# Side-chain substitutions in a minibinder against a YebF family protein

The site considered here, on a YebF family protein from Enterobacterales, poses a problem of mixed chemistry. Its strands place hydrophobic side chains near acidic ones, while a neighbouring helical region is rich in arginine. A 64-residue minibinder must cover nonpolar surface while accommodating charges of both signs. All structures and binding outcomes below are computed, and none has been measured.

Target sequence: MKIRKKLTFVIVFVLATYYIGNEIQAFVEGTGPSCDTLTYEQAMETISKDYLEYRMPRWDRDSEKLGTRSPVLSFDKENTQLSDVYFVPFKAEGTRGVISYFAIYDCKRGVVEYSVE

Starting binder sequence: SEEALLKALGIDPNSPNLAEELRQRIEEYKKGEGYDADDPDYDPEKSYLYRFAVKMLEEVEAQQ

The predicted pose of the binder on its target:
Amino acid sequence: MKIRKKLTFVIVFVLATYYIGNEIQAFVEGTGPSCDTLTYEQAMETISKDYLEYRMPRWDRDSEKLGTRSPVLSFDKENTQLSDVYFVPFKAEGTRGVISYFAIYDCKRGVVEYSVE
Amino acid sequence: SEEALLKALGIDPNSPNLAEELRQRIEEYKKGEGYDADDPDYDPEKSYLYRFAVKMLEEVEAQQ
Repeated sequence: MKIRKKLTFVIVFVLATYYIGNEIQAFVEGTGPSCDTLTYEQAMETISKDYLEYRMPRWDRDSEKLGTRSPVLSFDKENTQLSDVYFVPFKAEGTRGVISYFAIYDCKRGVVEYSVE
Repeated sequence: SEEALLKALGIDPNSPNLAEELRQRIEEYKKGEGYDADDPDYDPEKSYLYRFAVKMLEEVEAQQ
């Protein structure tokens, strides 16, 4: 009985130490998958959702320039580069204009960043 | 590739003033003029392009 309580304490302590170490690493590196474990289609789906459902509602400038909140997205697969991020040239085409972007998808951090081409 | 990331920063990869252009972009990110300036939790370290620019500047300066 007393030995089982000591063993339980040691196991809990080891698990807590391991958990704290994993939380520090997750904070620094992110907890998402490496980009190379995602297919091109999975990455483009994530970028499309982020742009149309998250960024577009927060960036009125894009909808004003494009004339719509639902532009057609065209991804340039040939010039997409894969490293620790997906680097993706794409176009957002609306009724009044087109914006050419680079999307930088940091898969481990789960963040998409946009830069105008 | 570094060329593509420099282009995404708006920097000519062949610029004779590469270090100075990198310094200017880094300062813009620090002032909140980089990615998503409307983010209330803005932190330049959240930007992959910012982290690349800092690393690239260190490499360029180490060669001088």

Initially, the binder's first helix rests on target Phe87 and Phe102, and its third helix on Val85 and Ile104. Between them, binder Asp36 pairs with target Arg55 and Arg58, and binder Ser47 hydrogen-bonds to target Glu113. Each design is made from, and compared with, the best so far, called the template.

## A4P

The A4P variant is predicted to keep its affinity. Like alanine, proline in the first helix lies against target Phe87, and it also reaches Gln81. However, binder Ser1 loses its hydrogen bonds to Gln81 and binder Ala8 leaves Phe87, so gains and losses may cancel. The template is unchanged.

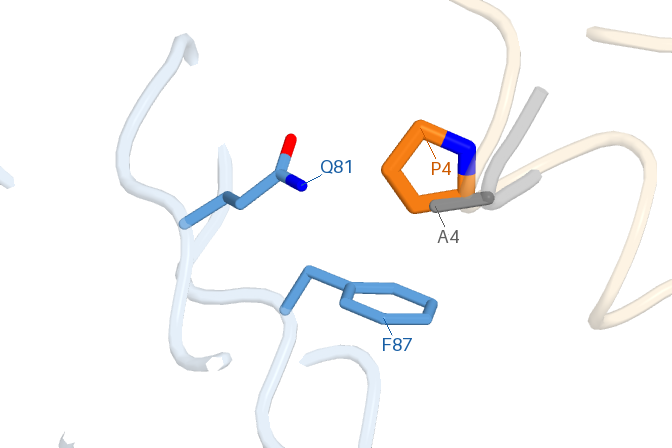
A4P beside target Gln81 and Phe87, with the old side chain gray, the new one orange and target residues blue. These views use one predicted model apiece and draw its polar contacts as dashes; the text counts only contacts that most of the models share.

## D43A

According to the prediction, the D43A variant binds better than the template. The loop aspartate has no stable target contact, whereas alanine rests on target Ile24. Binder Glu45 and Lys46 also settle against target Ile24 and Phe27, respectively. Removing a charge plausibly lets the loop approach this hydrophobic patch. This design becomes the template.

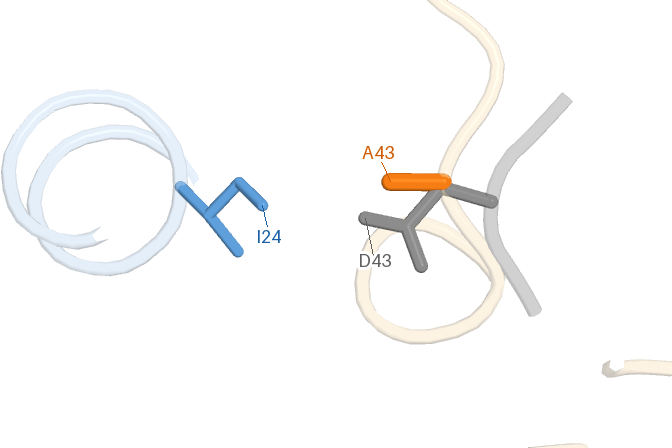
D43A beside target Ile24.

## S47T

If S47T is adopted, predicted binding falls far below the template's. Serine hydrogen-bonds to target Glu113, but threonine scarcely reaches it. The binder shifts, gaining contacts through its Tyr35 but losing those with target Ile24. Since threonine retains a hydroxyl, its extra methyl group is the likely obstacle, and serine stays.

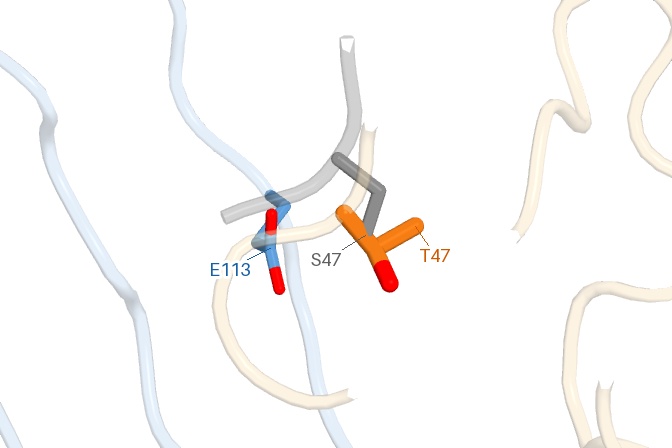
S47T beside target Glu113.

## D36E and S47D

Together, D36E and S47D are predicted to reduce affinity sharply. In the template, binder Asp36 pairs with target Arg58 and Ser47 with target Glu113; the variant has no reliable bound arrangement. A carboxylate facing Glu113 could be repelled, although this design cannot separate the two substitutions. Neither is kept.

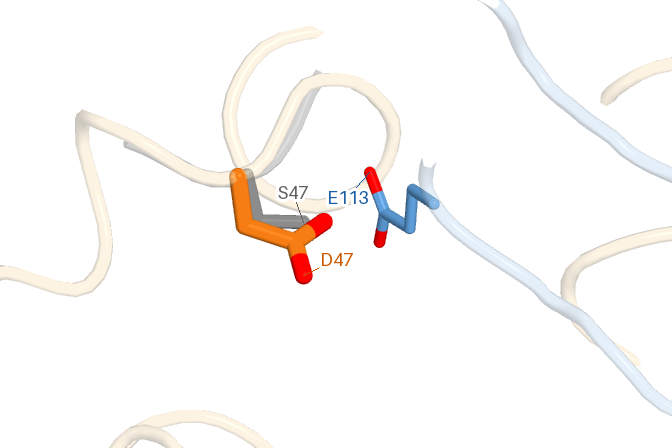
S47D near target Glu113, with the variant laid onto the earlier pose.

## A4I and S47V

The variant carrying A4I and S47V is predicted to lose much of its affinity, and cannot be placed on the target with confidence. Isoleucine enlarges the side chain at target Phe87, while valine branches like threonine and cannot hydrogen-bond to target Glu113. The S47T result makes valine the stronger suspect, but both are discarded.

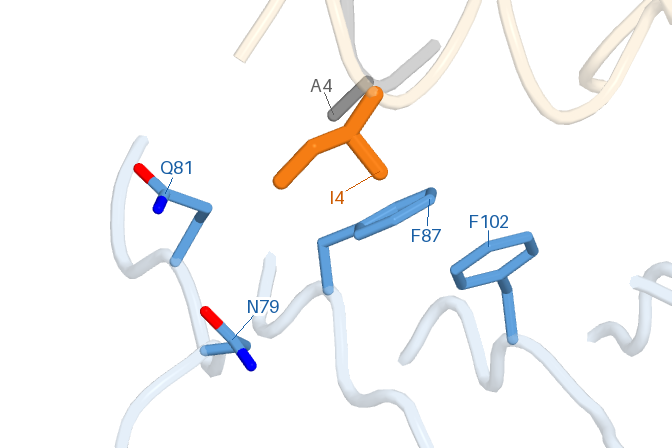
A4I among target Asn79, Gln81, Phe87 and Phe102.

## R23K and L49F

In the prediction, the R23K and L49F variant binds far worse than the template. Neither arginine nor lysine at binder position 23 makes lasting target contact. In the third helix, phenylalanine retains leucine's contacts with target Ile104 and Glu113 and adds Ser115, but the backbone hydrogen bond to Glu113 disappears and the binder moves. The ring may be too bulky, though it is not tested alone. The template stands.

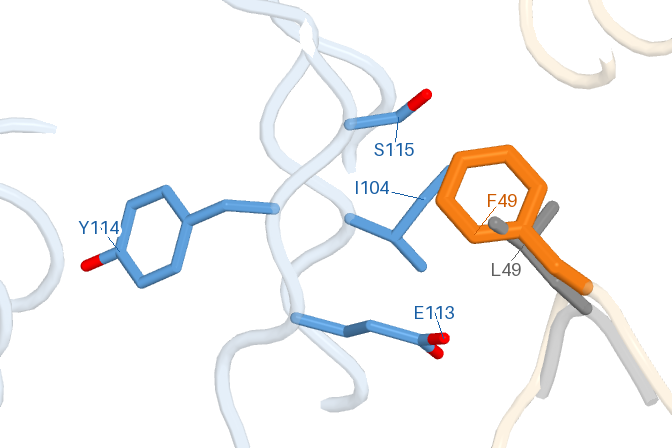
L49F beside target Ile104, Glu113, Tyr114 and Ser115.

## D38W and Y48I

With D38W and Y48I in place, the template is expected to remain the better binder. Tryptophan covers target Arg58, which aspartate only grazes, and Trp59. Isoleucine keeps contact with target Ile104 and Glu113 but gives up tyrosine's hydrogen bond to Asp84 and its packing against Val85. The pose shifts, and binder Leu5 and Ala8 leave target Phe87. These losses seem to outweigh the gains, and the pair is dropped.

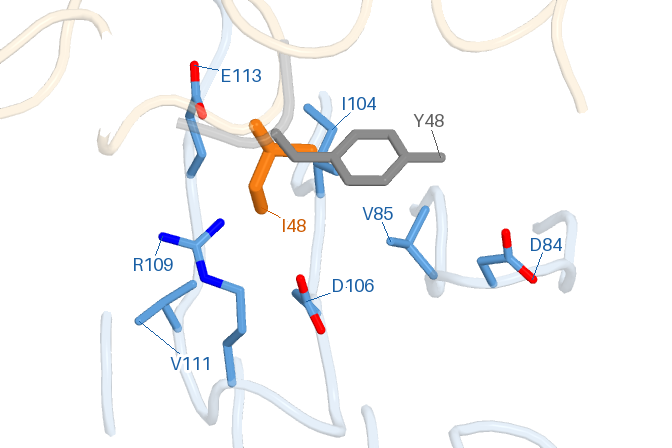
Y48I with target Asp84, Val85, Ile104, Asp106 and Glu113.

## L5E

Relative to the template, L5E is predicted to reduce affinity. Leucine lies against target Phe87, which glutamate hardly contacts, and binder Tyr48 loses its hydrogen bond to target Asp84. A carboxylate is presumably a poor partner for this aromatic surface, so leucine stays.

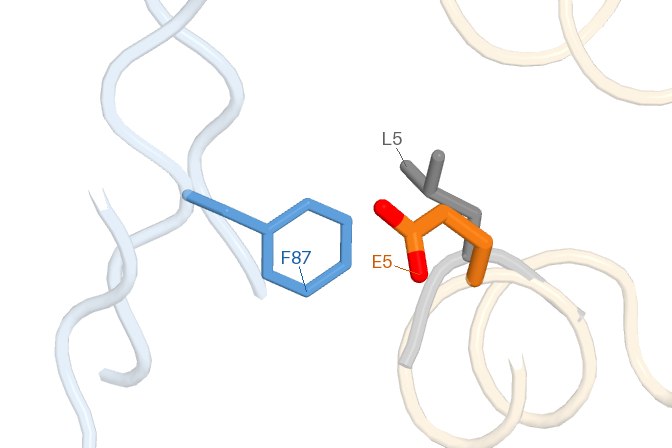
L5E beside target Phe87.

## D39E

The D39E variant keeps its predicted affinity. Aspartate only brushes target Arg58, whereas the longer glutamate forms a salt bridge with it and a hydrogen bond to Tyr54. Such bonds may repay little more than the cost of displacing water and ordering a flexible side chain. The substitution is not retained.

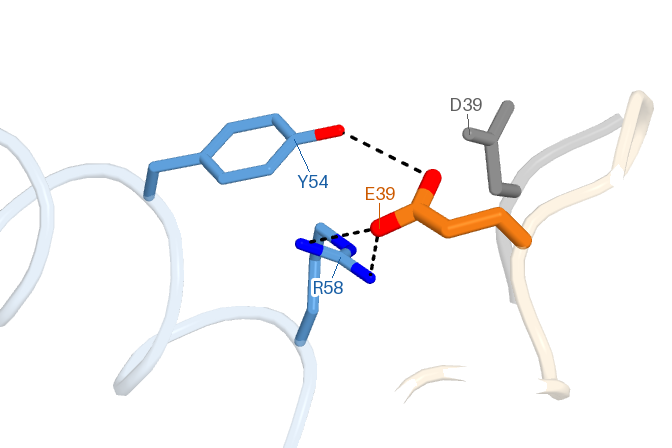
D39E beside target Tyr54 and Arg58.

## S1T

According to the prediction, the S1T variant binds much as the template does. Threonine preserves serine's side-chain hydrogen bond to target Gln81, but not the backbone one. Binder Asp36 gains contact with target Trp59, while binder Leu5 and Ala8 leave Phe87. The exchange appears even, and serine remains.

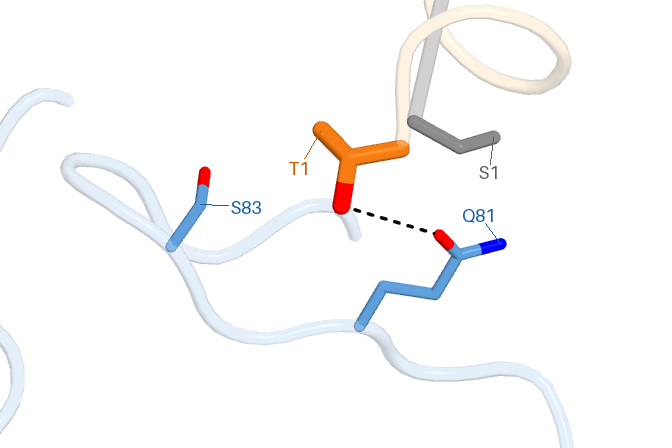
S1T beside target Gln81 and Ser83.

## A4P and L5F

If A4P and L5F go ahead, the template is expected to be outperformed. Proline maintains alanine's contact with target Phe87, and phenylalanine reaches both Phe87 and Val85, where leucine meets only the former. Wider hydrophobic coverage is a plausible cause, since A4P alone was neutral in the starting design, but L5F is never tested separately. Both enter the template.

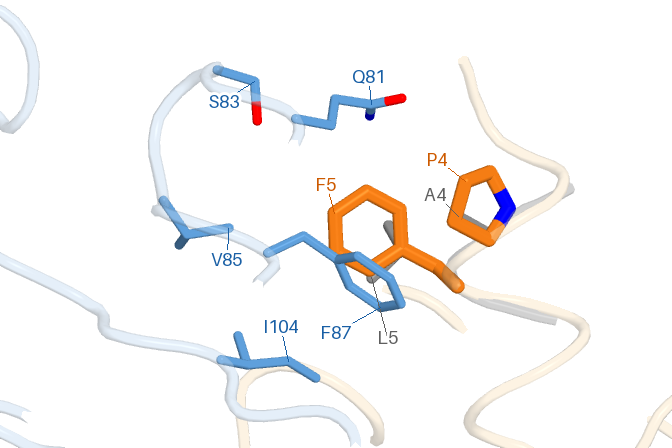
L5F and A4P with target Gln81, Ser83, Val85, Phe87 and Ile104.

## Y35E

Compared with the template, Y35E is predicted to preserve affinity. The loop tyrosine makes only glancing contact with target Glu113; glutamate instead pairs with Arg55 and rests on Trp59. The charge suits this basic region, yet brings no evident advantage and is not carried forward.

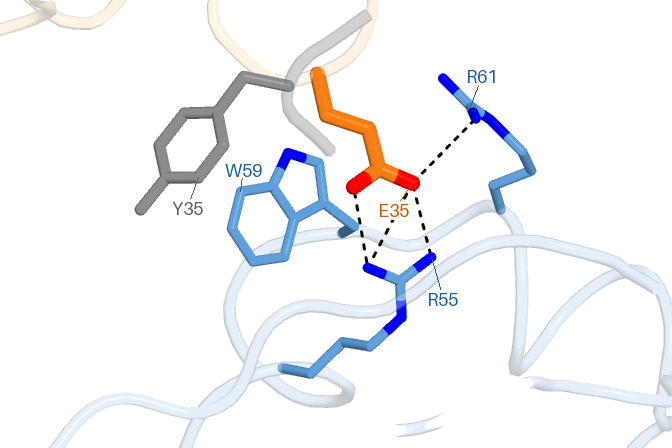
Y35E near target Arg55, Trp59 and Arg61, with the old binder laid onto the new pose.

## K7R

The K7R variant likewise holds its predicted affinity. Both lysine and arginine lie against target Phe102, and each offers a long aliphatic stem and a positive charge. The ring apparently accepts either, and lysine stays.

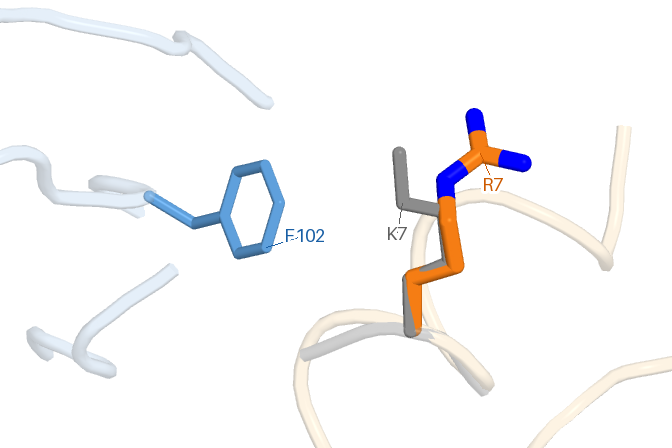
K7R beside target Phe102.

## D36E

The prediction has the D36E variant binding no differently from the template, which stands. Aspartate contacts target Trp59 and pairs with Arg61, while glutamate pairs with Arg55. The arginine cluster seems to offer alternative partners, which also points to S47D as the likelier cause of the earlier loss.

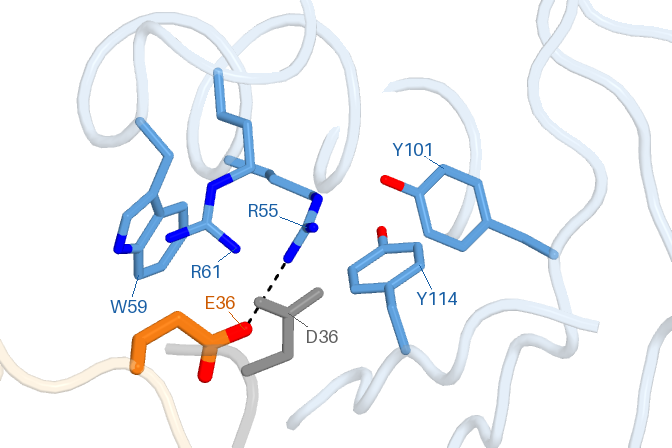
D36E among target Arg55, Trp59, Arg61, Tyr101 and Tyr114.

## P4L and A37L

Should P4L and A37L be introduced, the template is expected to be the better binder. Leu4 keeps proline's contact with target Phe87 and adds Gln81, but binder Ser1 loses its backbone hydrogen bond to Gln81. Binder Ala37 skims target Trp59, while Leu37 finds no consistent partner. These small changes do not clearly explain the loss, and neither substitution is kept.

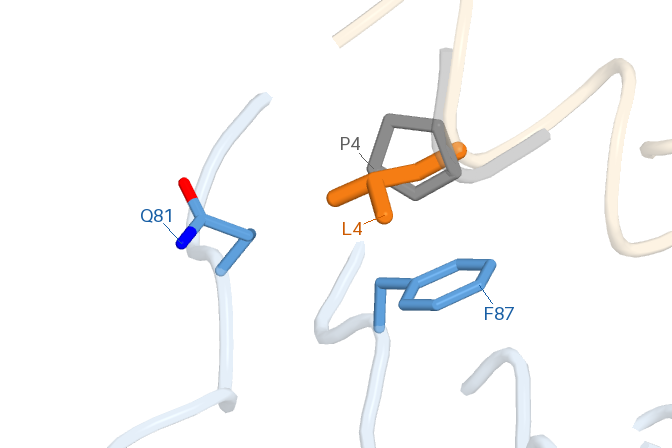
P4L beside target Gln81 and Phe87.

## S47Y

Against the template, S47Y is predicted to reduce affinity greatly. Serine's hydrogen bond to target Glu113 gives way to a complex with no dependable pose. Tyrosine, like threonine, has a hydroxyl, so the position seems to demand small size as well. Serine is retained.

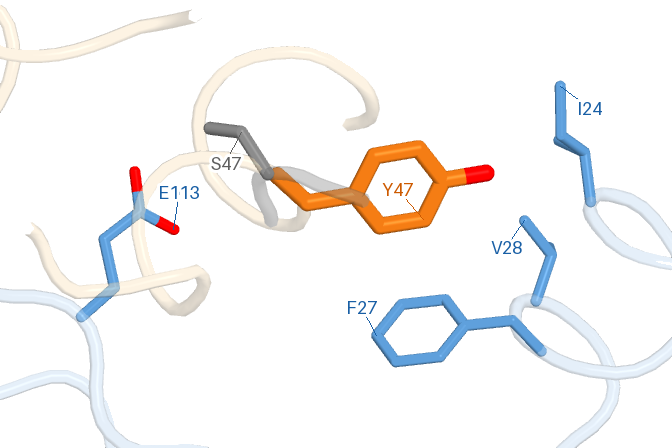
S47Y near target Ile24, Phe27, Val28 and Glu113, with the variant laid onto the earlier pose.

## Y35F and K46A

The variant with Y35F and K46A is predicted to keep its affinity. Where tyrosine just grazes target Glu113, phenylalanine nestles against Arg61, Tyr101 and Val116, with a backbone hydrogen bond to Arg61. Alanine forfeits lysine's contact with target Phe27, and the loop also leaves Ile24. One patch may compensate for the other; the template is unchanged.

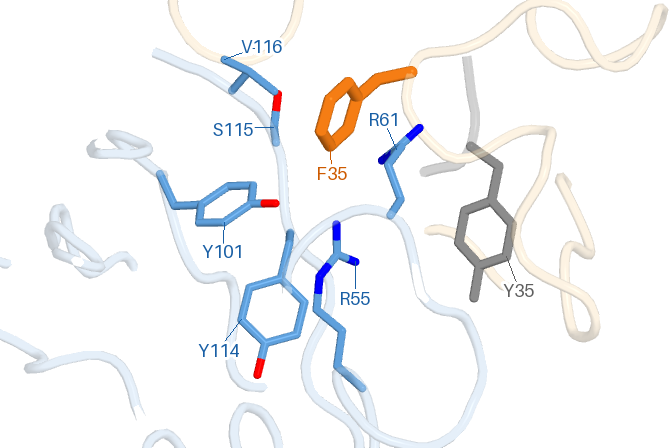
Y35F near target Arg61, Tyr101 and Val116, with the old binder laid onto the new pose.

## E45L

According to the prediction, the E45L variant binds better than the template, and it is kept. Glutamate rests on target Ile24, yet leucine has no persistent target contact, and binder Ala43 also leaves Ile24. Elsewhere, binder Phe5 reaches target Ile104, and binder Tyr35 packs against and hydrogen-bonds to Arg61. The benefit seems indirect, perhaps through loop rearrangement, though similar contacts gave no net gain in the preceding design.

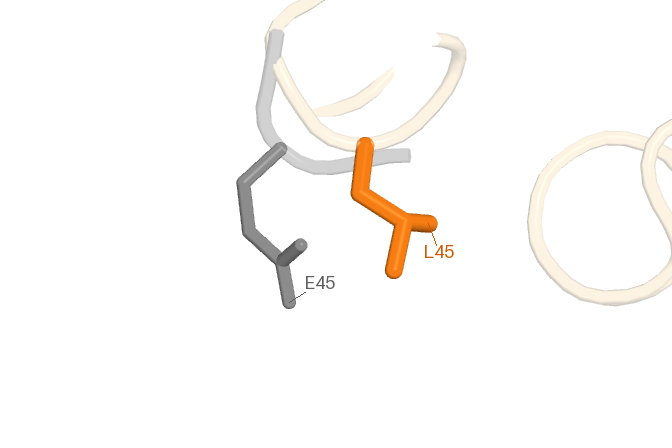
E45L, with the old binder laid onto the new pose and no target residue close enough to draw.

## The resulting binder

The best design carries A4P, L5F, D43A and E45L. It is predicted to bind far better than the starting binder, with a confidently modelled interface.

Final binder sequence: SEEPFLKALGIDPNSPNLAEELRQRIEEYKKGEGYDADDPDYAPLKSYLYRFAVKMLEEVEAQQ

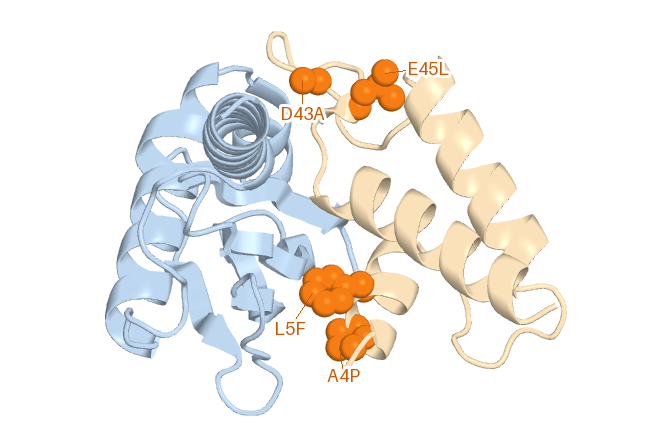
The final complex, with the target pale blue, the binder pale orange and side chains that differ from the start as orange spheres.

## What the target asks of a binder

The predictions favor hydrophobic cover for the target's strands. Binder Pro4, Phe5 and Ala8 share target Phe87, and Phe5 extends to Val85 and Ile104; a negative charge at position 5 is best avoided. Binder Tyr48 combines packing with hydrogen bonds to target Asp84 and Glu113, while Leu49 covers Ile104 and Arg51 pairs with Asp106. Positions 48 and 49 fare best unchanged, although each is altered only alongside another substitution.

The clearest preference is for serine at binder position 47, hydrogen-bonded to target Glu113. Every design with a larger, branched or acidic residue there is predicted to bind far worse.

Target Arg55, Arg58 and Arg61 are met by binder Asp36, Asp38, Asp39 and Asp41, with Tyr35 packed alongside, but adding or lengthening an acid here brings no predicted gain. At binder positions 43 and 45, the predictions favor nonpolar residues over acids, even though neither contacts the target in the final complex.